# Reading an antibody interface on lumazine synthase

Our starting design is an antibody Fv set against 6,7-dimethyl-8-ribityllumazine synthase from Nitrososphaerota, an enzyme of riboflavin biosynthesis. It lies across a target helix and the neighbouring strands and loops. Every structure here is modelled, and every binding outcome is a prediction drawn from those models, not a measurement.

Target: MKIAIVVAEFNQKITSRMYDVALETAKKLNLDVIHTSNVPGIFDMPLVIDKLLQRSDVDAVVTLGAVIKGQTKHDEVIAHSTARNIAKLSVKHQKPVSLGISGPGMQVRQAYARIRPVSENAVNAVFKVHNEIKEIEK

Starting design: VH: QVQLVQSGAEVKKPGASVKVSCKASGYTFTGYRYNWMRQAPGQGLEWMGWIKSFNRKTTYADKFQGRVTFTLDTSISTAYMELSRLRSDDTAVYYCARQHIFQRSLDYWGQGTLVTVSS VL: DVVMTQSPLSLPVTLGQPASISCRSSQSLLDFDGDAYLHWYLQKPGQSPQLLIYLESERFSGVPDRFSGSGSGTDFTLKISRVEAEDVGVYYCMQTLKAPYTFGQGTKLEIK

The two are predicted to dock like this:
């Protein structure tokens, strides 16, 4: 299974550590990480995800981001809008795209505490969904 | 247990070439960039350049441009540095290191490879 | 090229006492993301360099909390709150904002 990872640079001290956990989890599951993209913020993910999902050598995309309370006036709107667009791209391309985006509405301390569980779950999710799609198509 | 293991020490004559290998283990090789540094005896660290694992794009420090080539073999998780037209002032310990693509830090280094250039 | 200047170049310290190493860059190391691309390394005698601090102030995994980093875009400081025997070696700052990547000259920390 070949995956791409899309990481938001906003809150890089958190998201770079999320990337480390994602690589660790992918290795444990024997997933091939064939591409990593960085984007300024989570709002910038959908176009990059669309381009990656068009590639025949990409089976799934893992997204990594953190939305901390009070950093922008529109953090909740951006988080929900991005999640909806990601779900639409996943169905459009018939390939898993996971939400490794923590928040919205969390404090900095919660963001650090959530690095491992959010990132591990995002990688596990694309693995499980990919296998489920294979079972459905049998 | 991230590990970078470099090839052994080499003795070369002026005008020769050297190729140093850097084998990675314990992590996803393609998740990082690979940098090469050197350290002459009793001197500080000098950056030589980097190579991106995804597209093999390279950046070389101007001092080494035209003499150094970085390559990767992702099938065996190995980075290579080749330095040509060696001269006595190329005598140094050569290091590989992986670079975190977001933090840009060099977080794990190889053990170093001594290259001695003598007539 | 970004020039990195360390001071002092030699730092004798009594065990258990604090130590401070300065690093100055010839230009700001802040990028548009608000992070400073300045890292600190320790090279123990006979060893390869090891990462201590990345992005000015972030402690690398396994690095004791007696190590801390701070800075102001061009002036950076590594502090050791209580020097231990295992802290002996040469400390380097490194910038990775802009190629060519550059190191400071090194600061040799010794127990006196």
């Amino acid at each position: 299974m070949k995956i791409a990872i899309v990481v938001a640079e906003f809150n890089q001290k958190i998201t770079s550590r999320m990337y480390d956990v994602a690589l660790e989890t992918a290795k444990k599951l024997n997933l091939d990480v064939i591409h990593t993209s960085n984007v300024p913020g989570i709002f910038d993910m959908p176009l990059v995800i669309d381009k990656l999902l068009q590639r025949s050598d990409v089976d799934a995309v893992v997204t990594l981001g953190a939305v901390i309370k009070g950093q922008t006036k529109h953090d909740e709107v951006i988080a929900h809008s991005t999640a909806r667009n990601i779900a639409k791209l996943s169905v459009k391309h018939q390939k898993p795209v996971s939400l490794g985006i923590s928040g919205p509405g969390m404090q900095v301390r919660q963001a650090y505490a959530r690095i491992r569980p959010v990132s591990e779950n995002a990688v596990n999710a694309v693995f499980k969904v990919h296998n489920e799609i294979k079972e459905i198509e049998k | 247990q991230v590990q970078l293991v470099q090839s052994g020490a080499e003795v070369k004559k002026p005008g020769a070439s050297v190729k140093v290998s850097c084998k990675a283990s314990g992590y996803t090789f393609t998740g990082y960039r690979y940098n090469w540094m050197r350290q002459a005896p009793g001197q500080g660290l000098e950056w030589m350049g980097w190579i991106k694992s995804f597209n093999r794009k390279t950046t070389y420090a101007d001092k080494f441009q035209g003499r150094v080539t970085f390559t990767l073999d992702t099938s065996i998780s190995t980075a290579y540095m080749e330095l040509s037209r060696l001269r006595s002032d190329d005598t140094a310990v050569y290091y590989c290191a992986r670079q975190h693509i977001f933090q840009r830090s060099l977080d794990y280094w190889g053990q170093g490879t001594l290259v001695t250039v003598s007539s | 090229d970004v020039v990195m200047t360390q001071s002092p170049l030699s730092l004798p310290v009594t065990l258990g006492q604090p130590a401070s190493i300065s690093c100055r860059s010839s230009q700001s190391l802040l990028d548009f993301d608000g992070d400073a691309y300045l890292h600190w390394y320790l090279q123990k005698p006979g060893q390869s360099p090891q990462l201590l601090i990345y992005l000015e102030s972030e402690r690398f995994s396994g690095v004791p909390d007696r190590f801390s980093g701070s800075g102001s875009g061009t002036d950076f400081t590594l502090k050791i709150s209580r020097v231990e025997a295992e802290d002996v070696g040469v400390y380097y700052c490194m910038q990775t904002l802009k190629a060519p990547y550059t190191f400071g000259q090194g600061t040799k920390l010794e127990i006196k």

HC and LC mark the binder's heavy and light chains, and residues without a chain label belong to the target. Numbering runs sequentially along each chain and follows no antibody scheme.

CDR-H3 occupies the middle of the site. HC His100 hydrogen-bonds to Ser16 and Asp20 on the helix, while HC Ile101 and HC Phe102 lie against Tyr19 and Thr36. On one side, CDR-H1 and CDR-H2 cover Leu23 and the stretch from Val33 to Thr36. On the other, the light chain makes polar contacts with Gln12, Lys13 and Arg17. We compare each mutant with the baseline, meaning the best design so far.

## Mutant 1: HC F54Y and LC E56D

HC Phe54, in CDR-H2, rests on Ile34, His35 and Thr36, and the edit adds a hydroxyl to its ring. LC Glu56, in CDR-L2, has no consistent target contact and becomes a shorter acid.

The predicted binding verdict for this pair: worsened. The baseline stays.

The mutant cannot be placed reliably on the target, so we have no new contacts to read. HC 54 is the likelier cause because it touches the target, but the edits are not separated.

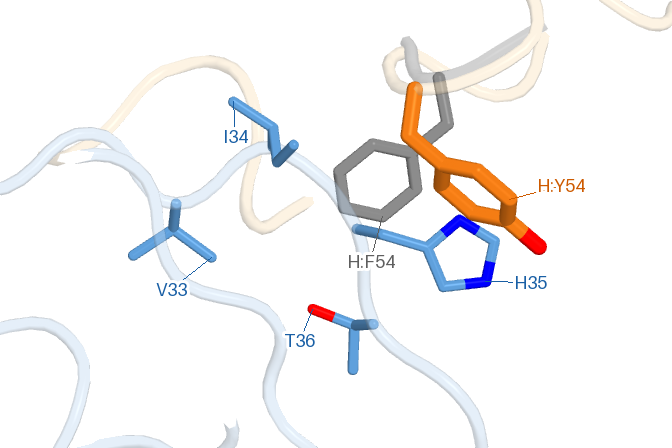
HC F54Y, with the old side chain in gray, the new one in orange, and target residues Val33 to Thr36 in blue. Throughout, dashed lines are the polar contacts of just the one model drawn; the text goes by what most predictions agree on, which may be fewer bonds.

## Mutant 2: HC F102V

HC Phe102, in CDR-H3, spreads across Val7, Gln12, Tyr19, Thr36 and Asn38. Valine is also hydrophobic but much smaller.

If we introduce HC F102V, we see tighter predicted binding, and this becomes the baseline.

Valine keeps Val7, Gln12 and Tyr19, and trades Thr36 and Asn38 for Ser16. The HC Ile101 backbone now hydrogen-bonds to Asn38, and HC Arg104 forms a salt bridge with Glu9, although HC Thr28 loses its packing and HC Gln103 its backbone bond to Gln12. Removing the ring probably lets the loop settle closer to the strand.

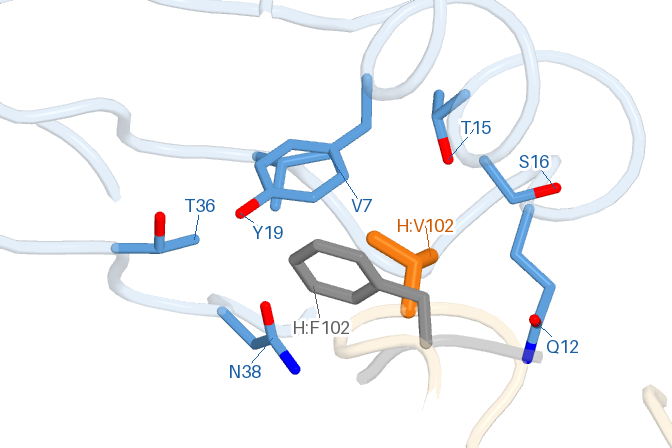
HC F102V among target Val7, Gln12, Ser16, Tyr19, Thr36 and Asn38.

## Mutant 3: LC D33Q

LC Asp33, in CDR-L1, only grazes Glu9 and Phe10. Glutamine is longer and uncharged.

With LC D33Q in place, predicted binding rises, and we carry the edit forward.

The glutamine lies against Phe10 and hydrogen-bonds to the Pro40 backbone. HC Thr28 regains Val33 and LC Asp35 bonds to Gln12, while the HC Arg104 salt bridge disappears. The likely benefits are extra reach, an amide that can donate a hydrogen bond, and less negative charge beside Glu9.

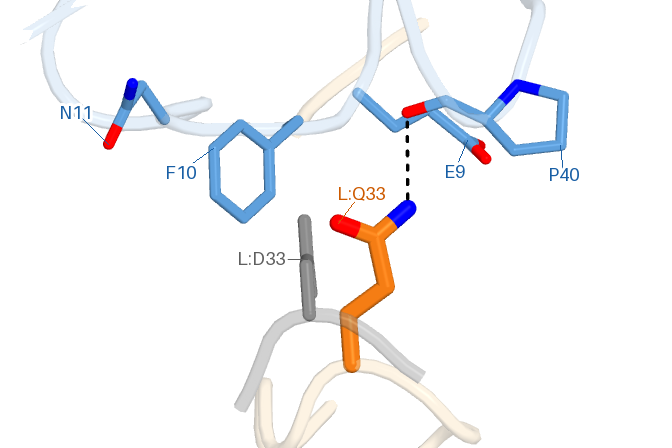
LC D33Q beside target Glu9, Phe10, Asn11 and Pro40.

## Mutant 4: HC G31P and HC F54R

HC Gly31, in CDR-H1, hydrogen-bonds through its backbone to Tyr19 and becomes a rigid proline. HC Phe54, now resting on His35, becomes a long, positive arginine.

The predicted verdict on binding: greatly worsened. We keep neither edit.

No dependable bound arrangement emerges. Proline may distort the backbone that meets Tyr19, and arginine may fit poorly beside His35, but we cannot apportion the loss.

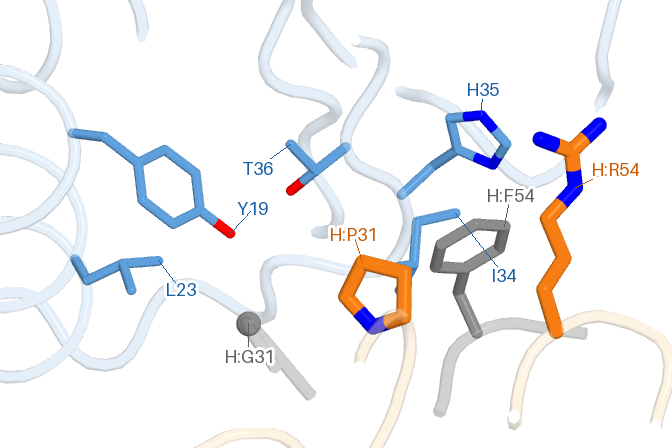
HC G31P and HC F54R with target Tyr19, Leu23 and Ile34 to Thr36.

## Mutant 5: HC T30S

HC Thr30, in CDR-H1, hydrogen-bonds to the Val33 backbone. Serine keeps the hydroxyl and drops the methyl group.

If we make this edit, we see essentially steady binding in the model, so the baseline stands.

Serine makes the same bond, which suggests that the methyl contributes little.

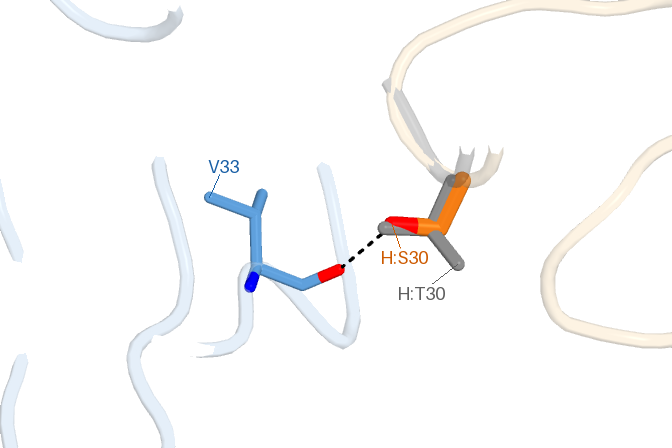
HC T30S next to target Val33.

## Mutant 6: LC D35H

LC Asp35, in CDR-L1, touches Gln12 and hydrogen-bonds to it. Histidine replaces the acid with a polar ring.

With LC D35H in place, predicted binding stays about level, and we retain aspartate.

Histidine preserves the Gln12 interactions and adds a bond to the Glu9 backbone, while LC Gln33 gains packing against Pro40. Added contacts need not pay, perhaps because polar groups must give up water to make them.

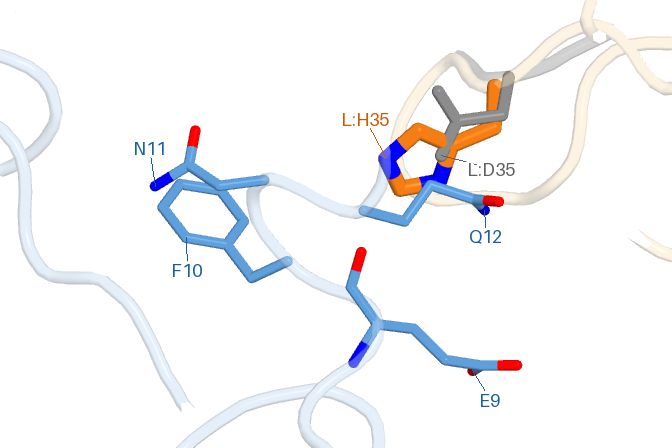
LC D35H alongside target residues Glu9 to Gln12.

## Mutant 7: HC H100T and LC Q33R

HC His100, in CDR-H3, sits on Ser16 and hydrogen-bonds to Asp20. LC Gln33 meets Phe10 and the Pro40 backbone. The first side chain shrinks, and the second grows and gains a positive charge.

Predicted binding verdict, with both edits in the binder: much worsened. The baseline is unchanged.

The modelled placement is too uncertain to assign contacts. Threonine is plausibly too short to reach Asp20, and arginine may not fit where glutamine does. Either or both could be responsible.

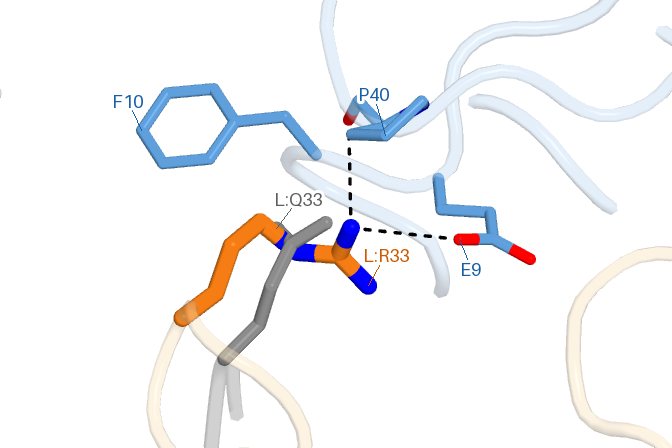
LC Q33R near target Glu9, Phe10 and Pro40.

## Mutant 8: HC G26T

HC Gly26, in CDR-H1, just brushes Lys27 on the helix. Threonine adds a small, branched side chain.

If we introduce HC G26T, we see little change in predicted binding, and glycine stays.

The contact with Lys27 remains marginal, so this position seems too peripheral for the edit to matter.

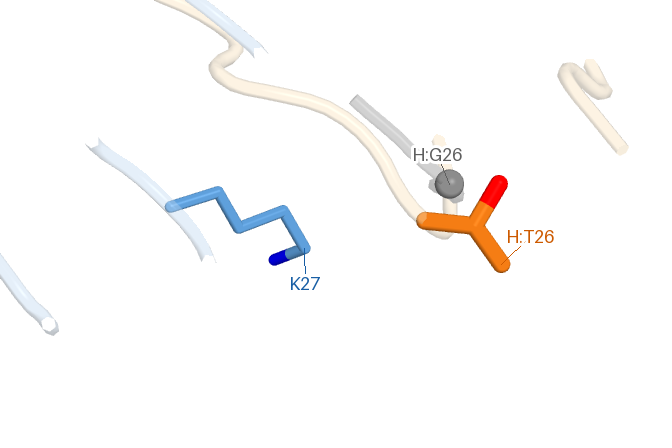
HC G26T near target Lys27.

## Mutant 9: HC F54N

HC Phe54 leans on His35 in the target strand. Asparagine replaces its ring with a compact amide.

With HC F54N in place, computed binding rises, giving us a new baseline.

Asparagine still touches His35 and adds a hydrogen bond to the Thr36 backbone. The gain could come from that bond or from reduced bulk, and this comparison alone cannot tell us which.

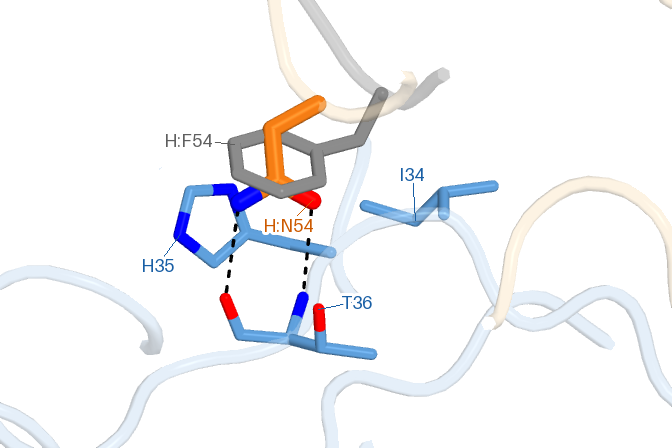
HC F54N against target Ile34, His35 and Thr36.

## Mutant 10: HC N54I

HC Asn54 contacts His35 and bonds to the Thr36 backbone. Isoleucine is roughly similar in size but nonpolar.

The predicted binding verdict for HC N54I: about steady. Asparagine remains in the baseline.

Isoleucine keeps the His35 contact without the hydrogen bond. Modest size may therefore matter more than polarity here, or hydrophobic contact may make up for the missing bond.

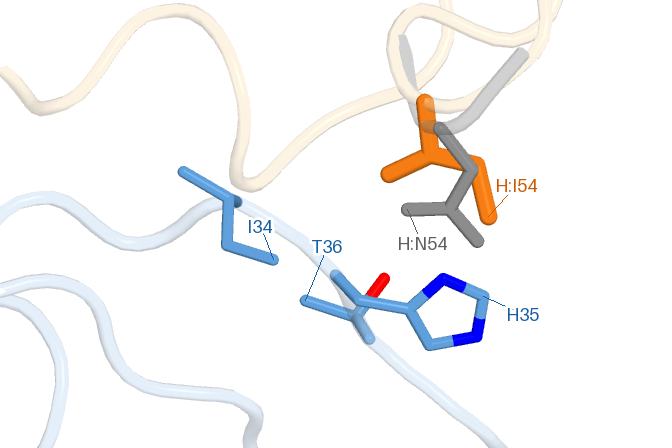
HC N54I against target Ile34, His35 and Thr36.

## Mutant 11: HC N54Y and LC D35L

HC Asn54, at His35 and Thr36, becomes a large aromatic residue. LC Asp35, a hydrogen-bond partner of Gln12, becomes a nonpolar leucine.

If we introduce both, we see far looser predicted binding, and the baseline holds.

Tyrosine touches His35 but makes no bond to Thr36, and leucine touches Gln12 without bonding to it. LC Gln33 also loses a bond to the Phe10 backbone. Renewed bulk at HC 54 would fit mutants 1 and 9 as an explanation, though leucine may share the cost.

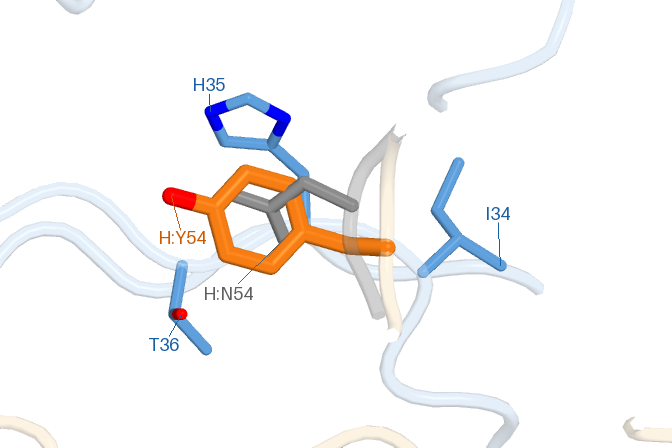
HC N54Y beside target Ile34, His35 and Thr36.

## Mutant 12: HC T28I and HC Q103N

HC Thr28, in CDR-H1, rests on Leu23 and Val33 and becomes more hydrophobic. HC Gln103, in CDR-H3, touches and hydrogen-bonds to Ser16, and is shortened by one carbon.

With these edits in place, predicted binding rises. Both enter the baseline.

Isoleucine extends the packing to Ala26 and Lys27, and asparagine keeps the Ser16 bond. HC Val102 gains contact with Tyr19, as does LC Tyr37 with Gln12. Better coverage of a largely nonpolar patch is a plausible reason, but the shorter amide may also help CDR-H3 settle.

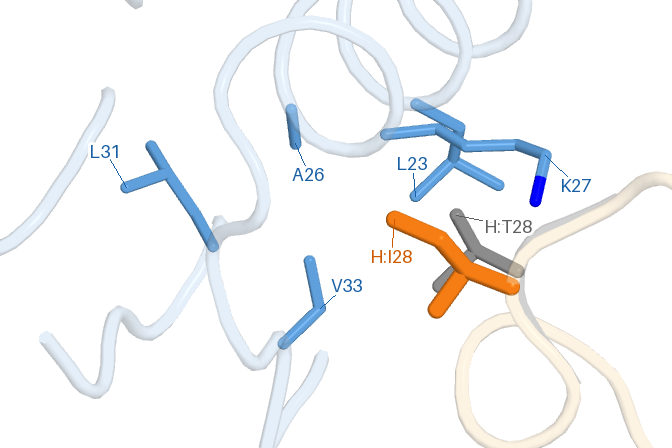
HC T28I among target Leu23, Ala26, Lys27, Leu31 and Val33.

## Mutant 13: HC R33N and LC D31N

HC Arg33, in CDR-H1, has no lasting target contact, and LC Asp31, in CDR-L1, only skims Gln12. Both become neutral asparagines.

The computed binding verdict: improved. We carry both forward.

Neither asparagine engages the target more than its predecessor, although HC Asn54 gains a hydrogen bond to His35. The contacts at the edited positions do not explain the gain, which may be indirect.

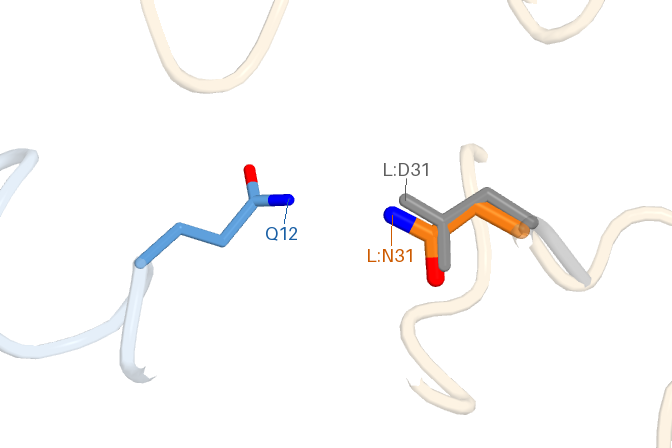
LC D31N near target Gln12.

## Mutant 14: HC I28T and LC Q33D

Both edits restore starting residues. HC Ile28 currently covers Ala26, Lys27 and Val33, while LC Gln33 lies on Phe10 and bonds to the backbones of Phe10 and Pro40.

If we introduce these reversions, we see looser modelled binding, so we keep the baseline.

Threonine reaches only Val33, and aspartate touches Phe10 without the backbone bonds. LC Asp35 loses its bond to Gln12, and LC Glu58 its salt bridge with Lys13. The result is consistent with mutants 3 and 12, and suggests that the shorter side chains cover these patches less well.

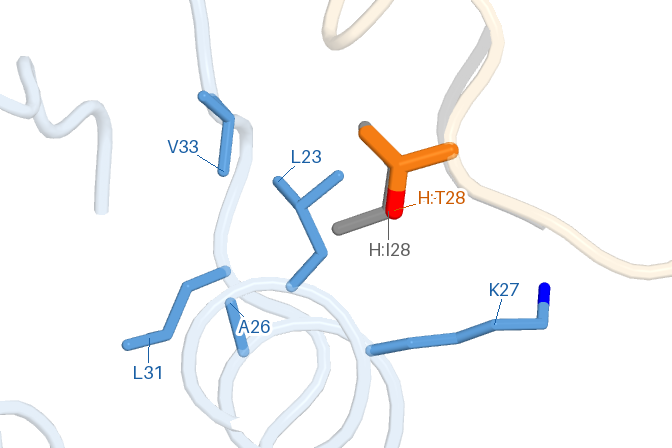
HC I28T with target Leu23, Ala26, Lys27, Leu31 and Val33.

## Mutant 15: HC G31L and LC L55Q

HC Gly31, whose backbone bonds to Tyr19, acquires a bulky side chain. LC Leu55, in CDR-L2, rests against Gln12 and becomes polar.

With this pair in place, predicted binding falls sharply. Neither edit is kept.

HC Leu31 touches Val33, but the Tyr19 bond is gone and HC Ile28 loses Ala26, Lys27 and Val33. LC Gln55 keeps its Gln12 contact and adds a hydrogen bond. The losses cluster in CDR-H1, suggesting that leucine displaces this loop, although its effect is not isolated.

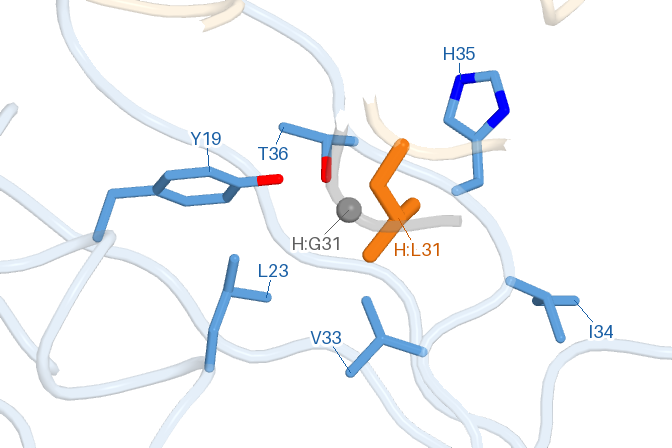
HC G31L near target Tyr19, Leu23 and Val33 to Thr36.

## Mutant 16: LC D35T

LC Asp35 lies against Gln12 and hydrogen-bonds to it. Threonine is neutral and branched.

The predicted binding verdict for LC D35T: roughly steady. The baseline stays.

Threonine touches Gln12 without the bond, and LC Gln33 loses its bonds to the target backbone. Meanwhile, HC Arg104 pairs with Glu9, and LC Phe32 meets Glu9 and Phe10. These gains and losses apparently cancel.

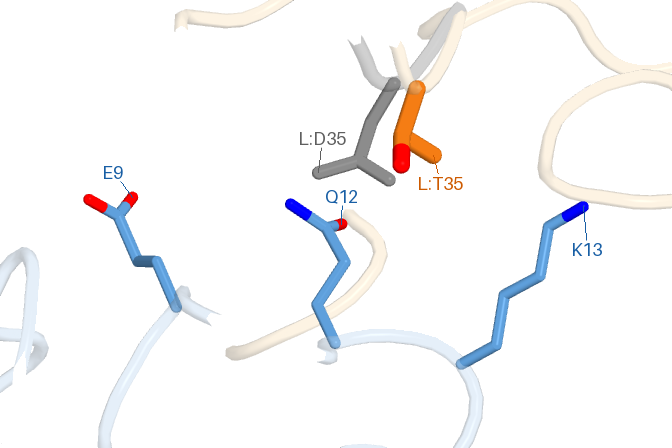
LC D35T beside target Glu9, Gln12 and Lys13.

## The best design

Mutant 13 is the best of the series, with far better predicted binding than the start and a confidently modelled interface. It carries T28I, R33N, F54N, F102V and Q103N on HC, and D31N and D33Q on LC.

Final design: VH: QVQLVQSGAEVKKPGASVKVSCKASGYIFTGYNYNWMRQAPGQGLEWMGWIKSNNRKTTYADKFQGRVTFTLDTSISTAYMELSRLRSDDTAVYYCARQHIVNRSLDYWGQGTLVTVSS VL: DVVMTQSPLSLPVTLGQPASISCRSSQSLLNFQGDAYLHWYLQKPGQSPQLLIYLESERFSGVPDRFSGSGSGTDFTLKISRVEAEDVGVYYCMQTLKAPYTFGQGTKLEIK

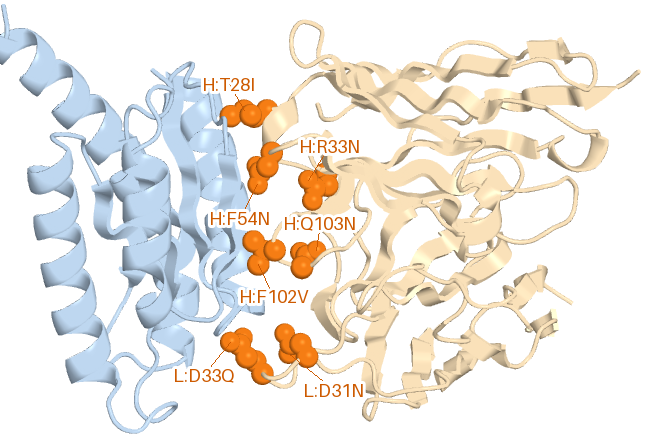
The whole final complex, with the target in pale blue, the binder in pale orange, and side chains that differ from the start as orange spheres.

## What this target wants

At the centre, the predictions favor a compact hydrophobic residue at HC 102, against Val7 and Tyr19. It is flanked by HC His100 bonding to Asp20 and an amide at HC 103 bonding to Ser16. Beside His35, they favor a modest side chain at HC 54, where asparagine and isoleucine do about equally well.

At the edges, they favor a neutral glutamine at LC 33, reaching Phe10 and Pro40. They also favor isoleucine at HC 28, over Ala26, Lys27 and Val33, and asparagines at HC 33 and LC 31, though that evidence comes from paired edits. There is latitude for threonine at HC 26, serine at HC 30, and histidine or threonine at LC 35.

The predictions argue against large aromatic rings at HC 54 and phenylalanine at HC 102, and against charge at LC 33. Replacing HC Gly31 or HC His100 also looks risky, since every mutant that does so, always alongside another edit, is predicted to bind far more weakly.